# Nanobody design against a bacterial Smr domain-containing protein

Target sequence: MKLKKLDLHGIKHQEVDRMVENFIFLNQADVPLEIVCGNSQRMIDLVIEVLIRVECQDYEQIRFGTVIIRKL

Starting nanobody, numbered sequentially like the target: QVQLQESGGGLVQAGGSLRLSCAASGSLSSNDIVGWYRQAPGKQREFVAISLTERTLYAGSVKGRFTISRDNAKNTVYLQMNSLEPEDTAVYYCNVNNPYGNYWGQGTQVTVSA

Predicted starting complex, target first:
């Protein structure tokens, strides 16, 4: 089954906060959700910071640059 | 698989301090995201502190009182807890997040008496 995905490749860091929050808000009933951060530890950090702020209960990286949200 | 072991919990009076330790079974990379969470009875596990690559975040309720730190030589993560209050009572969990997964320790009980 293919997960709903937000792909952040090429997205400016200043937009990440808004885009990730909107993606979660719109899709929270459809966990697990996938966020592709690309080859950037900085982007991974920004995504995790959003997950902390929205009180995500269960997330994990499944490979470098890919975060799965399992429970909100 | 990374195994995590917390220690340093216990009973302390309000206003007191504790230092929690989390020993990891393998080498922690600078890209490993380490943190502390806590869970009080009947509540969901909540964020306490997390060390991202370039910055550290704290829950608003602990900011200024708690400090996360890391000793690379000992492969250990710490949580210094000052000015403890009864509402800090919980089981505290160490967490490591890296490209291989999201790992949790078994937890250590912290109890703050009035």
């Amino acid at each position: 089954m293919k997960l709903k995905k937000l792909d952040l490749h090429g997205i400016k860091h200043q937009e990440v906060d808004r885009m990730v929050e909107n993606f979660i808000f719109l899709n929270q009933a459809d966990v697990p959700l996938e966020i592709v951060c690309g080859n950037s530890q900085r982007m991974i950090d920004l995504v995790i910071e959003v997950l902390i702020r929205v009180e995500c209960q269960d997330y994990e990286q499944i490979r470098f640059g890919t975060v799965i949200i399992r429970k909100l | 698989q990374v195994q995590l072991q917390e220690s340093g919990g216990g009973l302390v009076q309000a206003g007191g301090s504790l230092r929690l330790s989390c020993a990891a079974s393998g080498s922690l990379s600078s890209n490993d995201i380490v943190g502390w969470y806590r869970q009080a009875p009947g509540k969901q596990r909540e964020f306490v502190a997390i060390s991202l690559t370039e910055r550290t975040l704290y829950a608003g309720s602990v900011k200024g009182r708690f400090t996360i730190s890391r000793d690379n030589a000992k492969n250990t993560v710490y949580l210094q807890m000052n000015s403890l209050e009864p509402e800090d009572t919980a089981v505290y969990y160490c967490n490591v997040n890296n490209p291989y997964g999201n790992y949790w320790g078994q937890g250590t009980q912290v109890t703050v008496s009035a």

All structures and binding outcomes here came from a computer model's assessment of the interface, and none was measured.

## The helical face and its borders

Step 1 made N31Y, L52F and N98D in the starting nanobody, the initial reference, and computed binding went down sharply. Binder Asn31 had rested against target Gln41 and binder Leu52 against target Asp45 and Ile48, while binder Asn98 only grazed target Gln61. The variant could not be placed reliably. Two aromatic rings may have crowded the helix, but no single substitution could be blamed.

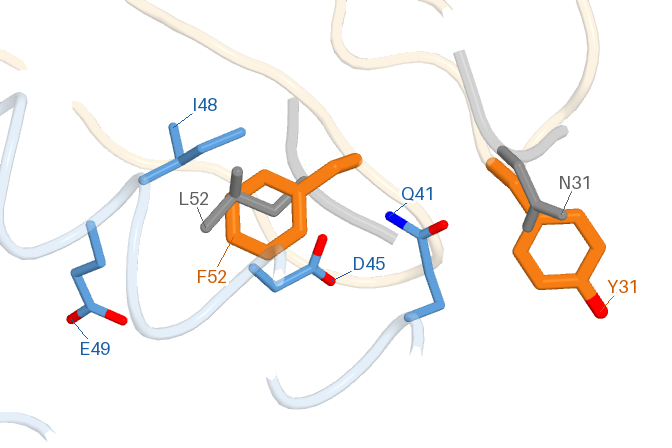
L52F and N31Y overlaid on the earlier pose near target Gln41, Asp45, Ile48 and Glu49, with old side chains gray, new ones orange and target residues blue. Throughout, dashed lines are the polar contacts of just the one model drawn; only those that persist from model to model count as bonds in the text.

Step 2 combined I33Y, I50K and Y100Q, for a large predicted loss. Binder Ile33 and Ile50 had covered target Ile48 and Ile52, respectively, and binder Tyr100 had scarcely reached target Gln61. No dependable pose emerged. Putting a bulky ring and a charge against two hydrophobic side chains was a plausible cause, and the starting design remained the reference.

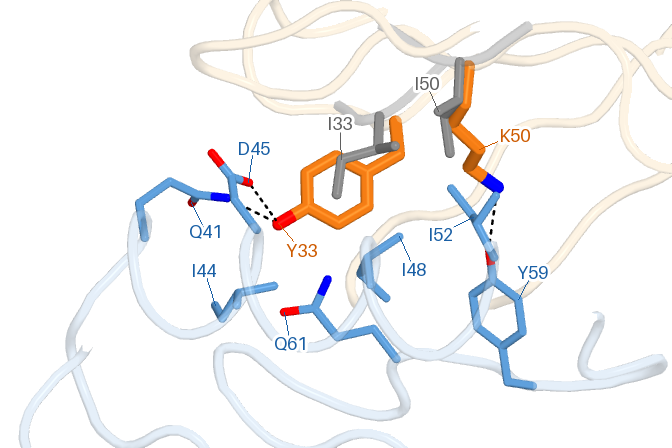
I33Y and I50K, with target residues including Ile48 and Ile52.

Step 3 tested N97K alone, which the calculation strongly disfavored. Binder Asn97, in CDR3, had formed a hydrogen bond with target Gln61. Lysine is longer and cannot accept a hydrogen bond, so it may have disrupted that pairing, although the pose was too uncertain to show this.

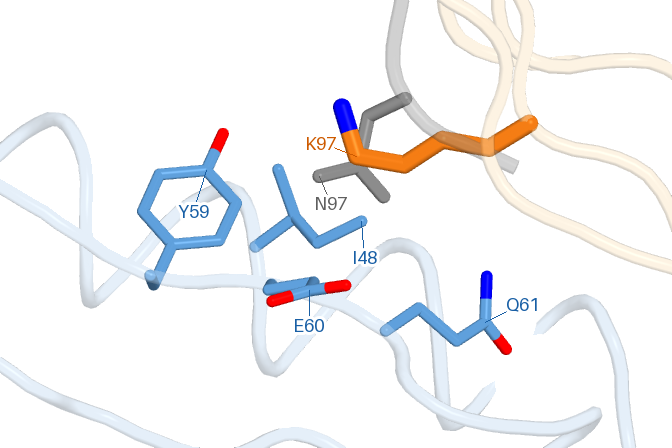
N97K, with target Ile48, Tyr59, Glu60 and Gln61.

Step 4 paired I33S with Y100N and was predicted to boost binding greatly. Binder Ser33 kept only a faint contact with target Ile48, and binder Asn100 was as marginal at target Gln61 as the tyrosine had been. Binder Leu52 gained contact with target Glu49, while binder Pro99 lost target Arg63. Smaller side chains may have let the loops settle more comfortably, but the contacts did not clearly explain the gain or assign it to either substitution. This design became the reference.

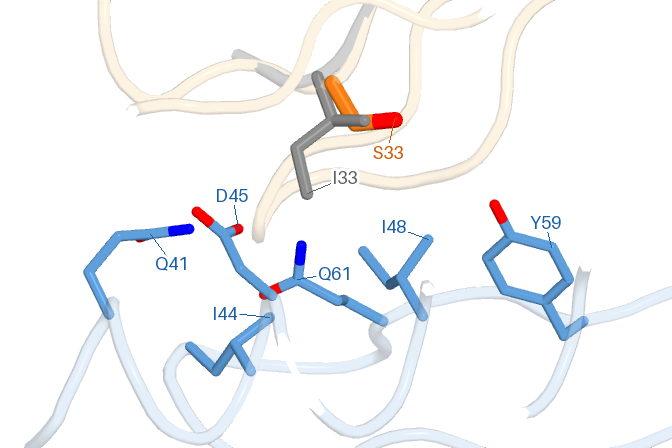
I33S, with target residues including Asp45 and Ile48.

## CDR3 and the strand around Gln61

Step 5 applied N97K to the new reference, and the result was far inferior by the score. Binder Asn97 had both leaned on target Tyr59 and bonded to target Gln61, whereas Lys97 kept only the Tyr59 contact. Binder Asn102 also lost its hydrogen bond to the backbone of target Tyr59. Binder Pro99 gained contacts with target Gln61 and Arg63, which apparently did not make up for the two bonds.

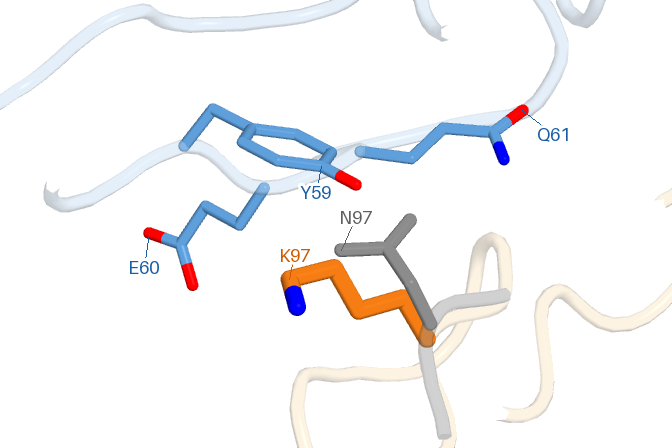
N97K, with target Tyr59, Glu60 and Gln61.

Step 6 introduced R55K, N97K and N100G, and computed binding fell steeply. Binder Arg55 had packed against target Glu49 and formed a salt bridge with it. Lysine keeps the charge but lacks arginine's reach and its broad hydrogen-bonding head. However, the model found no convincing pose, and the two CDR3 substitutions beside target Gln61 obscured any cost of R55K itself.

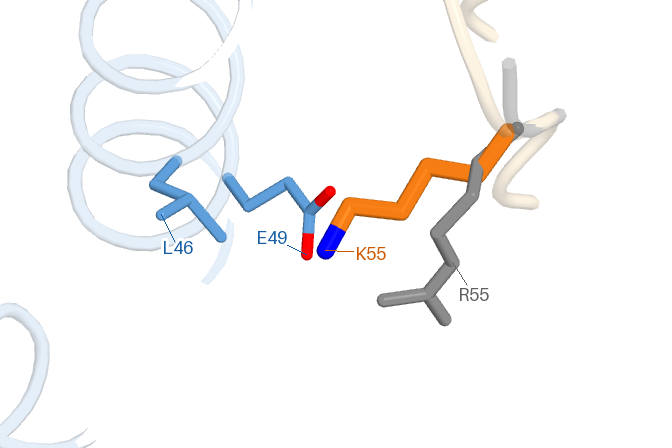
R55K superimposed on the earlier pose, with target Leu46 and Glu49.

Step 7 used only N97K and N100G and again brought a large predicted loss, with no trustworthy pose. R55K was therefore not needed for such a drop. Glycine at binder position 100, where asparagine had barely met target Gln61, did not offset replacing Asn97 in this background.

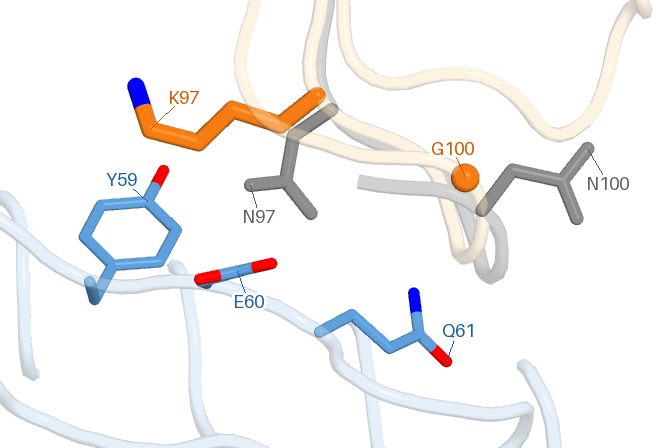
N97K and N100G, with target Tyr59, Glu60 and Gln61.

Step 8, N98K alone, was predicted to diminish binding greatly. Binder residue 98 only brushed target Gln61, whether as asparagine or lysine, so the contacts offered no explanation. The step 4 design stayed the reference.

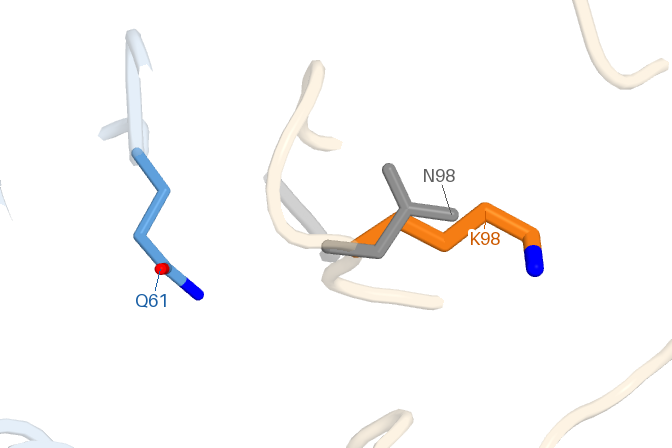
N98K, with target Gln61.

Step 9 combined N31T, N98K and N100G, and computed binding went up. Binder Thr31 kept the asparagine's packing and backbone hydrogen bond with target Gln41, and binder Lys98 stayed peripheral. Binder Gly100 formed a new backbone-to-backbone hydrogen bond with target Gln61, and binder Pro99 also packed against that residue. Glycine's flexibility may have let the loop approach the strand, although step 7 showed that it was no guarantee. All three substitutions entered the reference, including the lysine that had been disfavored alone.

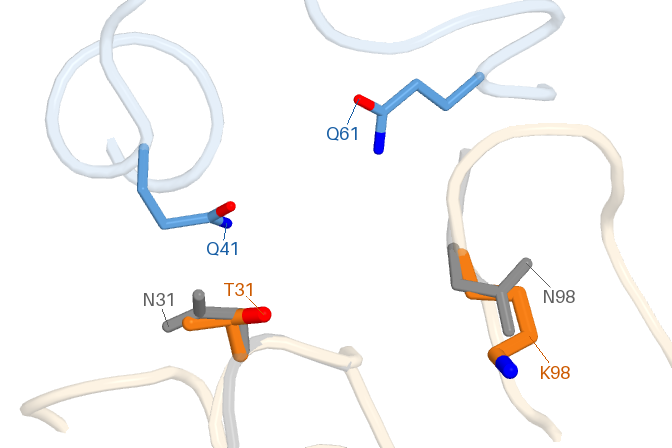
N31T and N98K, with target Gln41 and Gln61.

## Close contacts at the helix and strand

Step 10 made L52V, N97K and P99K, which the calculation heavily disfavored. Binder Leu52 had spanned target Asp45, Ile48 and Glu49, binder Asn97 had lain against target Tyr59, and binder Pro99 against target Gln61 and Phe64. The variant had no reliable placement. Valine may have been too short, or losing proline may have loosened CDR3, but these effects were not separated.

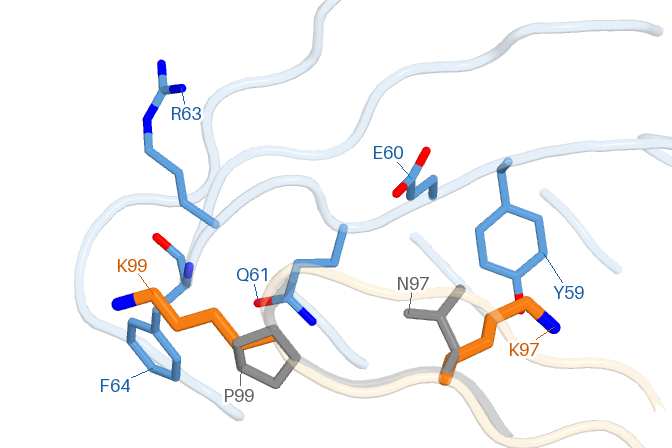
N97K and P99K overlaid on the earlier pose, with target Tyr59, Glu60, Gln61, Arg63 and Phe64.

Step 11, T31A with G100D, was far inferior by the score and gave no credible pose. Alanine offered less surface to target Gln41 than binder Thr31 had. Aspartate may have restricted the backbone shape that let binder Gly100 bond to target Gln61, and it added negative charge near an already acidic strand.

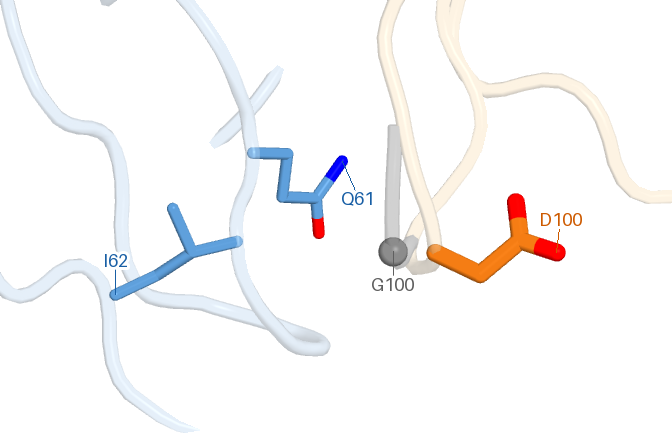
G100D superimposed on the earlier pose, with target Gln61 and Ile62.

Step 12 tested S33D by itself and produced a large predicted loss. Binder Ser33 had only skimmed target Ile48, yet the aspartate variant could not be positioned with confidence. A carboxylate beside that hydrophobic residue, and near target Asp45, probably incurred both a dehydration cost and charge repulsion.

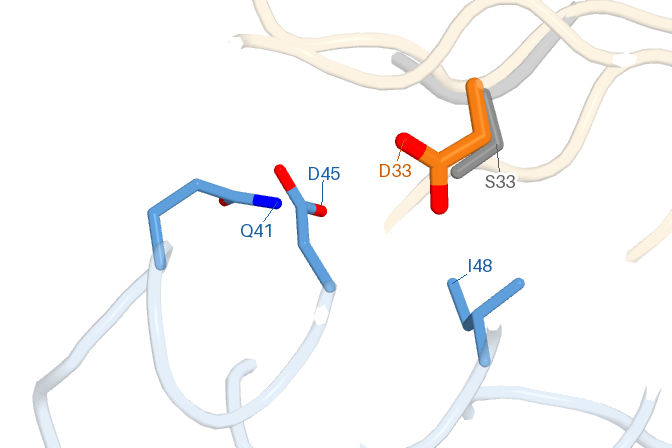
S33D overlaid on the earlier pose, with target Gln41, Asp45 and Ile48.

Step 13 brought together L52Y, G100P and G101V, and computed binding dropped a long way. Both binder glycines had made backbone-to-backbone hydrogen bonds with target Gln61. Proline has no amide hydrogen to donate, valine limits backbone angles, and tyrosine may have overfilled binder Leu52's place on the helix. Without a dependable pose, any of these could have contributed.

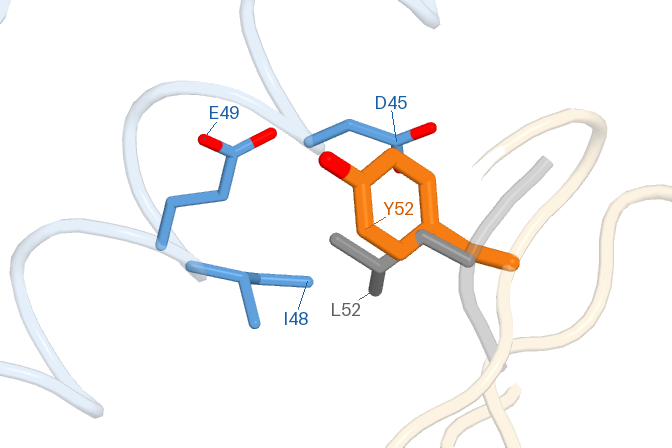
L52Y superimposed on the earlier pose, with target Asp45, Ile48 and Glu49.

Step 14, G101E alone, was predicted to diminish binding severely. Binder Glu101 lost the glycine's backbone bond to target Gln61 and hardly touched it. Binder Gly100 gained a backbone bond with target Ile62 and binder Pro99 reached target Arg63, but binder Thr31 lost its bond to target Gln41 and binder Asn97 left target Tyr59. The loop appeared to have shifted, perhaps because glutamate was less flexible or was repelled by target Glu60. The step 9 design remained the reference.

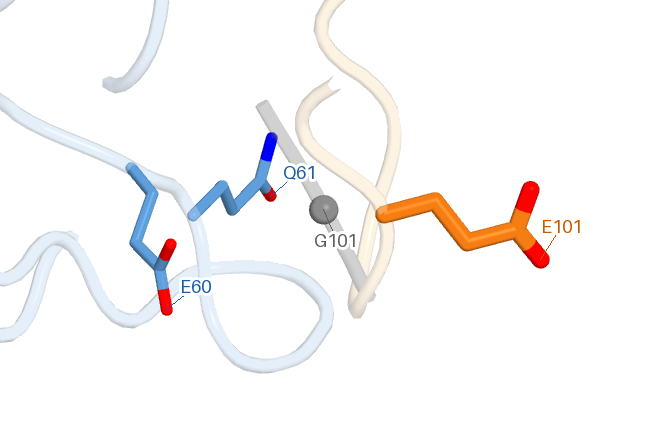
G101E, with target Glu60 and Gln61.

## CDR2 on the helix and CDR3 beside Tyr59

Step 15 made I50A, L57H and N102T and was strongly disfavored by the calculation. Binder Ala50 gave up most of the isoleucine's contact with target Ile52, while binder His57 kept the leucine's contact with target Glu49 and added a hydrogen bond. Binder Thr102 packed against target Tyr59 and Glu60, bonding to the backbone of target Gln61 where asparagine had bonded to that of Tyr59. Packing was also lost between binder Arg55 and target Glu49, and between binder Pro99 and target Gln61. The lost packing may have outweighed the new polar contacts.

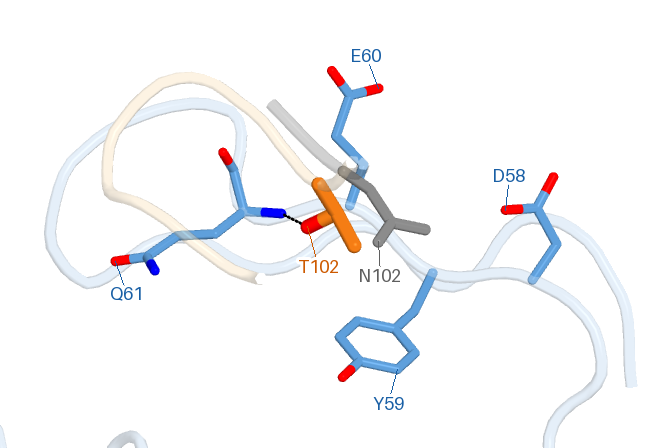
N102T, with target Asp58, Tyr59, Glu60 and Gln61.

Step 16, the single substitution T53N, caused a large predicted loss. Binder Thr53 had held target Asp45 through both its backbone and its hydroxyl. With asparagine, the nanobody adopted a different pose, in which Asn53 merely brushed target Gln57. This suggested that threonine's paired hydrogen bonds helped set the binding orientation.

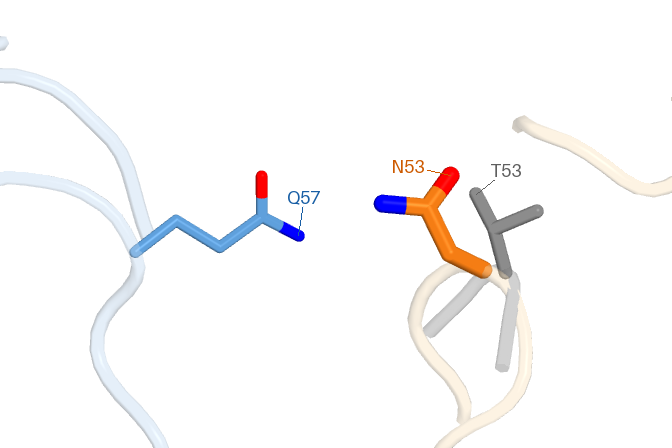
T53N, with the old binder overlaid on the new pose near target Gln57.

Step 17 applied N97K to the step 9 reference, and the variant was superior by the score. Binder Lys97 kept the contact with target Tyr59 and added target Glu60, whose charge may have suited it, although no salt bridge appeared. Binder Leu57 gained target Ile52 and binder Pro99 gained target Arg63. Binder Thr31 and Arg45 lost backbone bonds to target Gln41 and Gln57, respectively, and binder Leu52 lost target Glu49. Unlike in steps 3 and 5, Asn97 had no hydrogen bond to target Gln61 to give up, which may explain the reversal. The substitution was kept.

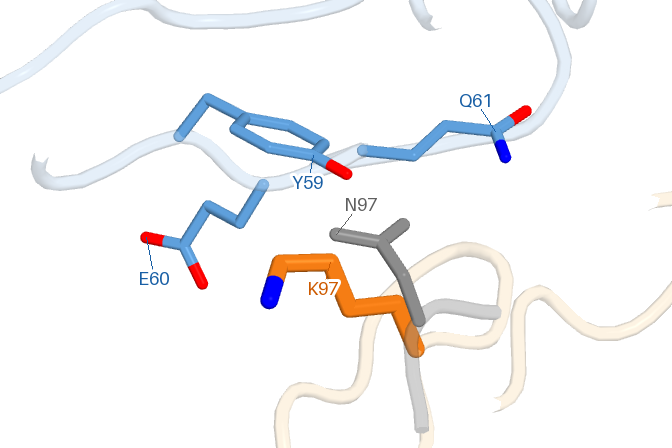
N97K, with target Tyr59, Glu60 and Gln61.

## The whole interface

The best design carried N31T, I33S, N97K, N98K and Y100G. It had a confidently modelled interface and a large predicted gain over the start.

Final sequence: QVQLQESGGGLVQAGGSLRLSCAASGSLSSTDSVGWYRQAPGKQREFVAISLTERTLYAGSVKGRFTISRDNAKNTVYLQMNSLEPEDTAVYYCNVKKPGGNYWGQGTQVTVSA

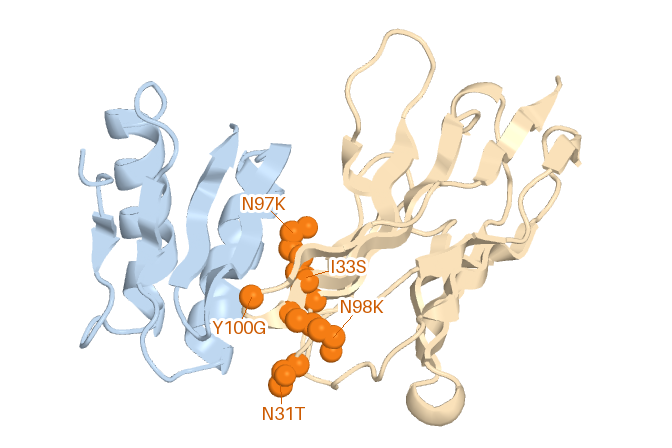
The final complex, with the target pale blue, the binder pale orange and side chains that differ from the start as orange spheres.

On the helix, the predictions favored threonine at binder position 53 for target Asp45, the best-isolated requirement there. The best design also retained binder Arg55 for its salt bridge to target Glu49, and hydrophobic binder Phe47, Ile50, Leu52 and Leu57 around target Ile48 and Ile52. Those residues were replaced only in combinations or not at all, so their individual worth was less certain. Compact, neutral side chains at binder positions 31 and 33 suited the region around target Gln41 and Ile48.

Along the strand, the predictions favored glycine at binder positions 100 and 101, allowing a close backbone approach to target Gln61. Binder Pro99 packed against target Gln61, Arg63 and Phe64, and the side chain of binder Arg45 bonded to the backbone of target Gln57. Lysine at binder position 97 suited target Tyr59 and Glu60 only once Thr31, Lys98 and Gly100 were in place; in earlier backgrounds, asparagine was preferred.

The calculations argued against acidic residues at binder positions 33 and 101, against asparagine at 53 and, more tentatively, against aromatic rings at 52 or trimming the hydrophobic patch. They also showed that a substitution's predicted effect could reverse when other binder residues changed.